# Designing an antibody Fv against ribosomal silencing factor RsfS

The target is RsfS from Bacteroidota, a member of a protein family that keeps the ribosomal subunits from joining.

Target sequence: MNQRLDVIVDAMQDIKAKNIVKIDLRKLTDRPTDFFVVCEGESVTQVASIADNIQMRLKRELSEHPKSVNGGLVAKWVCLDYFDTIIHVFYPETRAFYELEDLWSDGEFTTYEDV

Starting Fv: VH: EVQLVESGGGLVQPGGSLRLSCAASGFTFSSSLMNWVRQAPGKGLEWVGEILNYTFAYTTHYAESVKGRFTISRDDSKNSLYLQMNSLKTEDTAVYYCARGNFTDTYDDDYDYSFDPWGQGTTVTVSS VL: DIVMTQTPLSLSVTPGQPASISCKSSQSLQFSNGKSFLNWVLQKPGQSPQRLIYEASNRASGVPDRFSGSGSGTDFTLKISRVEAEDVGVYYCMQHDLGITFGQGTKLEIK

The site spans strand residues such as Asn70, Trp77 and Cys79, a loop from Gly71 to Lys76, and a helical patch with Glu93, Phe97 and Tyr98. Binder residues are marked VH or VL, and all others belong to the target. Numbering runs sequentially along each chain. All structures and outcomes here come from computation, not from experiment.

Step 1. Is VH Asp108Tyr/Asp109Tyr worth making in the starting design? Result: Probably not; binding is predicted to fall. Both CDR-H3 aspartates only graze target Leu73. The swaps replace their negative charges with bulky rings, but the variant cannot be placed reliably on the target, so contacts offer no explanation. The start remains the running best.

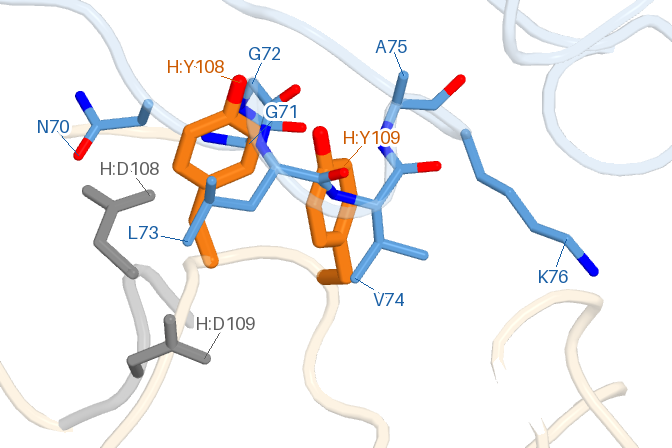
VH Asp108Tyr/Asp109Tyr overlaid on the earlier pose near target Asn70 to Lys76, with old side chains gray, new ones orange and target residues blue. In every panel, a dashed line is a polar contact in that particular model; some don't hold up in repeat predictions, and the text doesn't count them.

Step 2. Does VH Leu52Glu reduce the binder's affinity for the target? Result: Yes, predicted affinity drops sharply. This CDR-H2 leucine rests against target Trp77, while the glutamate variant yields no dependable pose. A likely reason is that a carboxylate is costly to bury against an aromatic ring, where a hydrocarbon sits comfortably. The leucine stays.

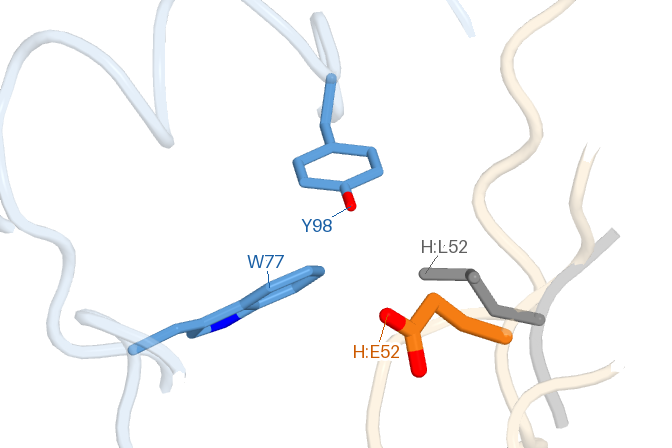
VH Leu52Glu with target Trp77 and Tyr98.

Step 3. How would you characterise the impact of VH Ala57Gly/Thr106Tyr on the bound state? Result: The modelled bound state is greatly stabilised. In CDR-H2, VH Ala57 touches target Phe36, whereas the glycine hydrogen-bonds through its backbone to Trp104. In CDR-H3, VH Thr106 hardly reaches Gly71, but the tyrosine lies against Ala48, Val69, Asn70, Gly71 and Val78. Elsewhere, VH Tyr54 moves its hydrogen bond from the Pro32 backbone to Asp81. The ring plausibly covers unused surface while glycine lets its loop settle, though their effects cannot be separated. Both swaps enter the running best.

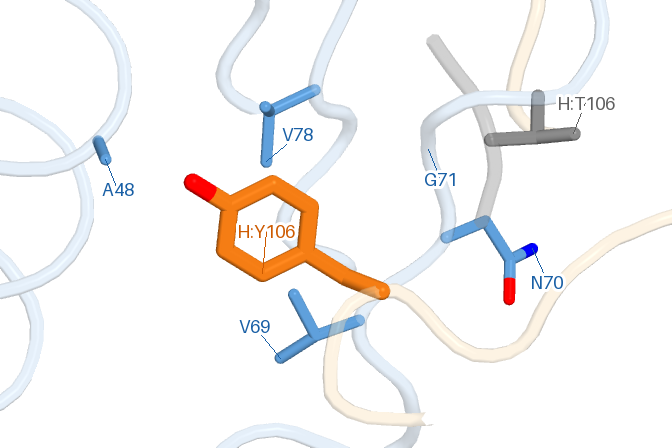
VH Thr106Tyr, with the old binder overlaid on the new pose, beside target Ala48, Val69, Asn70, Gly71 and Val78.

Step 4. How would you describe the impact of VH Leu33Trp/Glu50Val/Phe103Val/Thr104Gly on binding? Result: Positive, according to the prediction. VH Leu33 in CDR-H1 has no lasting contact, but tryptophan reaches target Gly72 and Leu73. VH Glu50 in CDR-H2 gives up its hydrogen bond to Tyr98, which valine only brushes. In CDR-H3, VH Phe103 loses its packing with Leu73, and VH Thr104 its faint contact with Asn70 and Gly71. Meanwhile, framework VH His61 gains a hydrogen bond to the Phe97 backbone. The tryptophan may take over the job of covering Leu73, but no swap is tested alone. All four are carried forward.

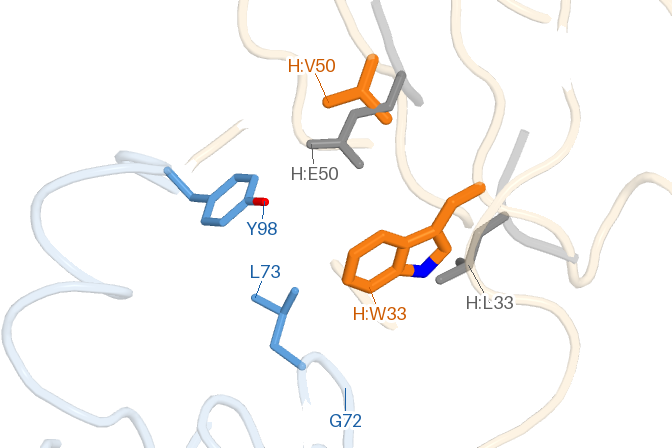
VH Leu33Trp/Glu50Val with target Gly72, Leu73 and Tyr98.

Step 5. Would you expect VH Thr55Ile/Asp105Ser/Tyr106Thr with VL Leu98Phe to help this binder engage the target? Result: No, it is predicted to hinder engagement severely. VH Tyr106 lies against Gly71, Val74 and Ala75, while threonine merely skims Gly71. In CDR-L3, the swap at VL Leu98 trades Glu93 and Phe97 for Thr94. VH Ile55 keeps the threonine's contact with Cys79 and adds Asn70, and VH position 105 is peripheral either way. Loss of the tyrosine ring is a plausible cause, consistent with step 3, though the other swaps may contribute. None is kept.

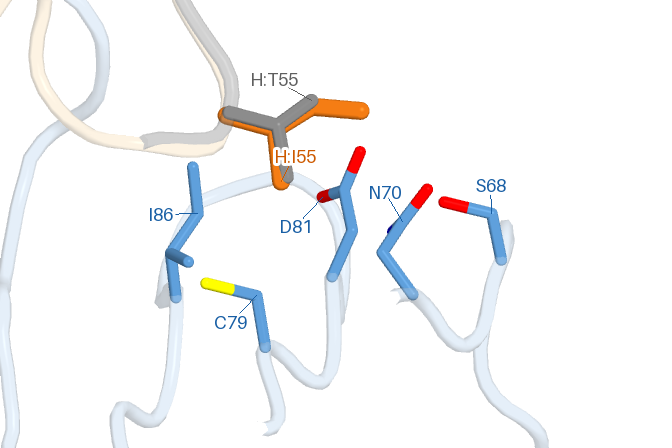
VH Thr55Ile with target Ser68, Asn70, Cys79, Asp81 and Ile86.

Step 6. What is the binding outcome of VH Tyr58Thr? Result: Predicted binding is badly impaired. The CDR-H2 tyrosine leans on target Pro32; threonine loses that contact and only grazes Leu103. VH Tyr106 also parts from Val74. Aromatic rings stack well on proline, and a short side chain probably cannot span the gap. The running best is unchanged.

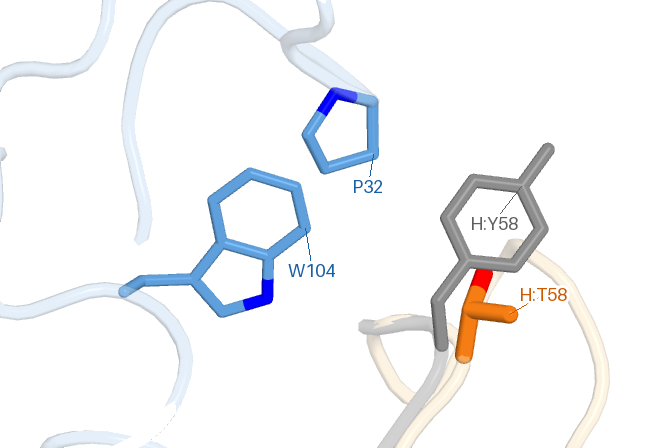
VH Tyr58Thr with target Pro32 and Trp104.

Step 7. Is VH Gly101Lys worth making? Result: Probably, yes. A gain in binding is predicted. The CDR-H3 glycine has no regular target contact, whereas lysine hydrogen-bonds to the backbone of Gly72. VH Gly104 also gains a backbone-to-backbone hydrogen bond with Gly71, and VH His61 meets Tyr98, although VH Phe56 leaves Gly72. The target's glycines leave their backbone accessible, which likely suits a long hydrogen-bond donor. The lysine joins the running best.

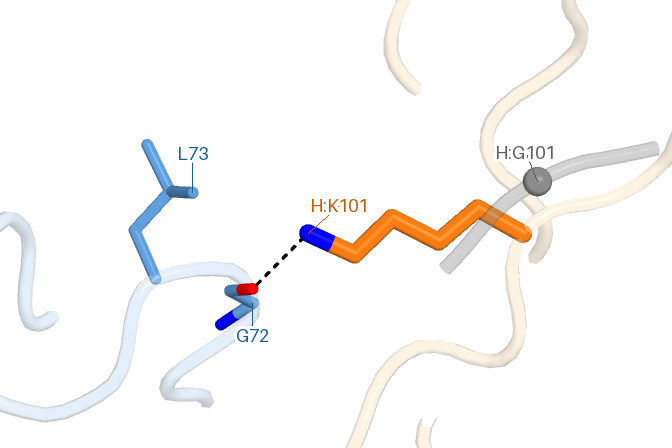
VH Gly101Lys with target Gly72 and Leu73.

Step 8. Does VH Trp33Ser/Thr55Ser/Tyr58Phe with VL Phe31Met reduce affinity? Result: Yes, computed affinity decreases. Serine cannot replace VH Trp33 against Gly72 and Leu73, and VH Phe58 only brushes Pro32, where the tyrosine packs. VH position 55 exchanges contact with Cys79 for a hydrogen bond to Asn70, while VL Met31 in CDR-L1 preserves the contact with Val74. VH Tyr106 and VH Tyr113 also lose contacts around the target's loop. Thinner packing seems to outweigh the new hydrogen bond, and the swaps are dropped.

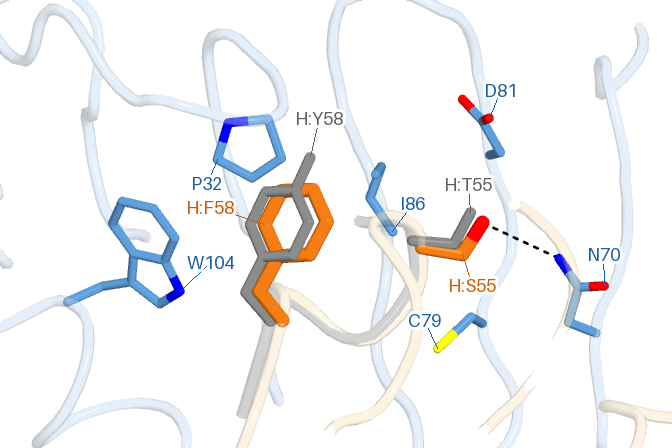
VH Thr55Ser/Tyr58Phe with target Pro32, Asn70, Cys79, Asp81, Ile86 and Trp104.

Step 9. What does VH Phe56Asn/Tyr58Ile/Asp105Phe with VL Asp97Tyr do to the bound state? Result: It is predicted to be strongly destabilised. In the running best, VH Phe56 of CDR-H2 sits against Asn70, Trp77 and Cys79, VH Tyr58 meets Pro32, and VH Asp105 just reaches Val69. VL Asp97 of CDR-L3 forms a salt bridge with Lys76, which a neutral tyrosine cannot do. The variant has no trustworthy pose, so blaming the lost rings and charge is only an inference. The running best stands.

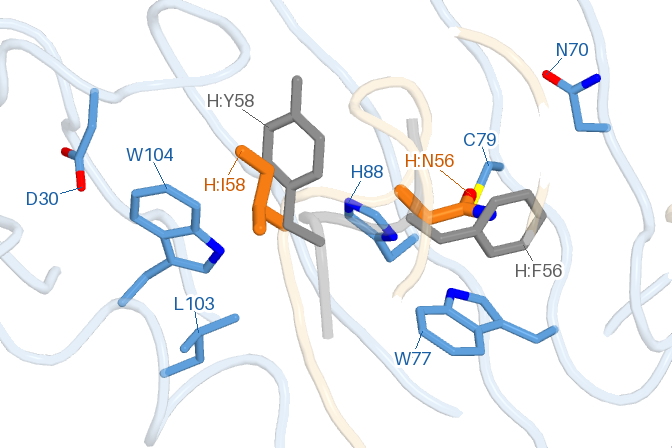
VH Phe56Asn/Tyr58Ile overlaid on the earlier pose near target Asn70, Trp77, Cys79, Leu103 and Trp104.

Step 10. How would you describe the effect on binding of VH Phe56Gln/Thr59Trp with VL His96Val/Gly99Val? Result: Strongly negative, as modelled. VH Gln56 retains Trp77 and Cys79 but loses Asn70. VH Thr59 touches Leu100 and Leu103, while tryptophan meets Phe97, Tyr98 and Leu103 and hydrogen-bonds to the Tyr98 backbone. However, VH Leu52 loses Tyr98, and VH His61 its hydrogen bond to Phe97. The VL swaps remove faint contacts with Leu73, Phe97 and Tyr98. The large ring may win its contacts at its neighbours' expense. These swaps are set aside.

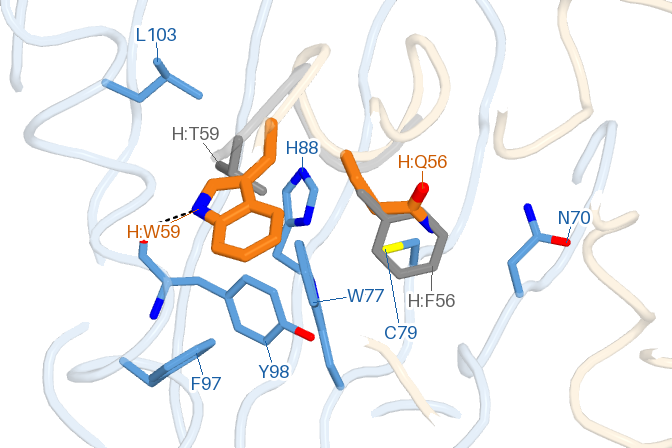
VH Phe56Gln/Thr59Trp with target Asn70, Trp77, Cys79, Phe97, Tyr98 and Leu103.

Step 11. Would you expect VH Phe56Leu/Lys101Ser with VL Phe37Ser/Leu98Tyr to help engagement? Result: No, much weaker engagement is predicted. The pose shifts, taking VH position 56 from its strand patch to Ala48, Ala51 and Asp52, and VL position 98 from Glu93 and Phe97 to Val44 and Lys76. VH Ser101 lacks the hydrogen bond to Gly72. VL Phe37 in CDR-L1 covers Leu73 and Lys76, but serine only skims Ser43. Changing several anchors together probably lets the Fv slide, and nothing is carried forward.

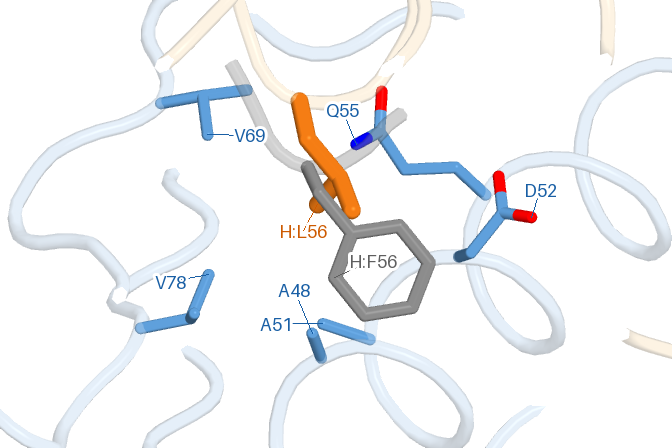
VH Phe56Leu, with the old binder overlaid on the new pose, beside target Ala48, Ala51, Asp52 and Gln55.

Step 12. How would you characterise the binding outcome of VL Leu98Asn? Result: Impaired binding is expected. Leucine touches both Glu93 and Phe97, whereas asparagine keeps only Phe97. VL Asp97 loses its packing against Lys76, though VL Phe31 gains Val44 and Lys76. A polar amide is probably a poorer partner for the target's ring and the glutamate's carbon stem. The leucine is retained.

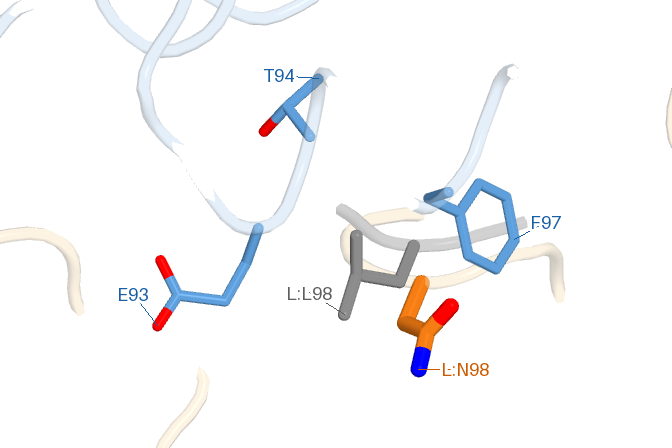
VL Leu98Asn with target Glu93, Thr94 and Phe97.

Step 13. Would VH Phe56Ile be worth it? Result: Probably not; binding is predicted to fall steeply. Isoleucine keeps Trp77 and reaches His88, but gives up Asn70 and Cys79. Along CDR-H2, VH Tyr54 loses Ile86, VH Thr55 loses Cys79 and VH Tyr58 loses Pro32. Hydrophobicity alone appears insufficient, and the flat ring may seat the whole loop. The running best keeps phenylalanine.

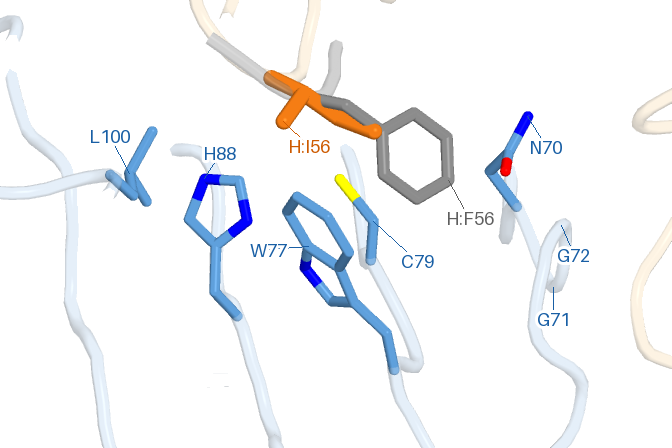
VH Phe56Ile with target Asn70, Trp77, Cys79 and His88.

Step 14. Does VH Val50Lys with VL Gly99Gln reduce affinity? Result: Yes, modelled affinity decreases greatly. Both old residues make only glancing contact with the helical patch. The lysine now packs against and hydrogen-bonds to Tyr98, and the glutamine meets Phe97. Yet VH His61 loses its hydrogen bond to Phe97 and its contact with Tyr98, and VH Lys101 its hydrogen bond to Gly72. Added bulk or poorly accommodated charge may disturb the surrounding interface. Neither swap is kept.

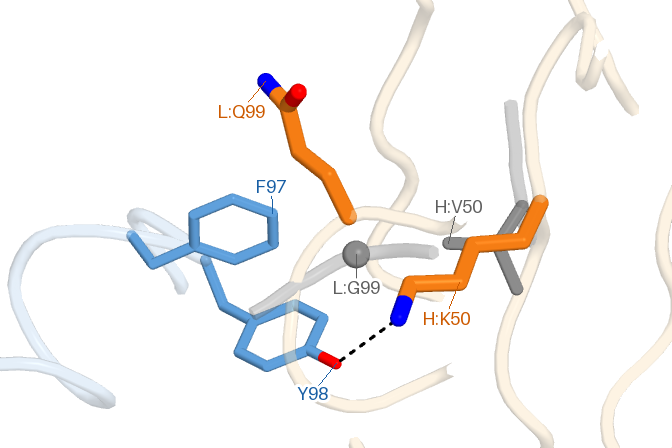
VH Val50Lys and VL Gly99Gln with target Phe97 and Tyr98.

The best design overall is the one from step 7, predicted to bind far better than the start. It carries VH Leu33Trp/Glu50Val/Ala57Gly/Gly101Lys/Phe103Val/Thr104Gly/Thr106Tyr, with VL unchanged.

Final Fv: VH: EVQLVESGGGLVQPGGSLRLSCAASGFTFSSSWMNWVRQAPGKGLEWVGVILNYTFGYTTHYAESVKGRFTISRDDSKNSLYLQMNSLKTEDTAVYYCARKNVGDYYDDDYDYSFDPWGQGTTVTVSS VL: DIVMTQTPLSLSVTPGQPASISCKSSQSLQFSNGKSFLNWVLQKPGQSPQRLIYEASNRASGVPDRFSGSGSGTDFTLKISRVEAEDVGVYYCMQHDLGITFGQGTKLEIK

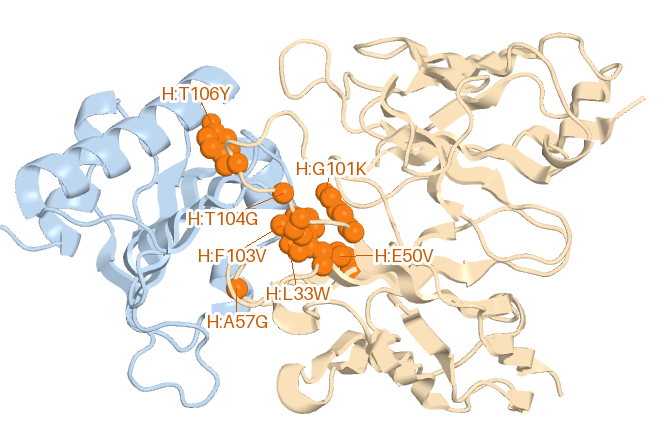
The whole final complex, with the target pale blue, the binder pale orange and side chains that differ from the start as orange spheres.

The predictions favor a closely packed CDR-H2. Single swaps support a nonpolar VH Leu52 against Trp77, an aromatic VH Phe56 over Asn70, Trp77 and Cys79, and VH Tyr58 against Pro32. They also support VH Lys101 as a donor to the Gly72 backbone, and VL Leu98 beside Glu93 and Phe97.

Grouped swaps suggest, less directly, large rings at VH Trp33 and VH Tyr106 around the target's loop, glycine at VH position 57 and a small, uncharged residue at VH position 50. The favored model also keeps VL Phe37 on Leu73, VL Asp97 paired with Lys76, and VH His61 bonded to the Phe97 backbone. The predictions argue against trimming the central rings, making either contacting leucine polar, or adding bulk near Phe97 and Tyr98 that costs existing hydrogen bonds.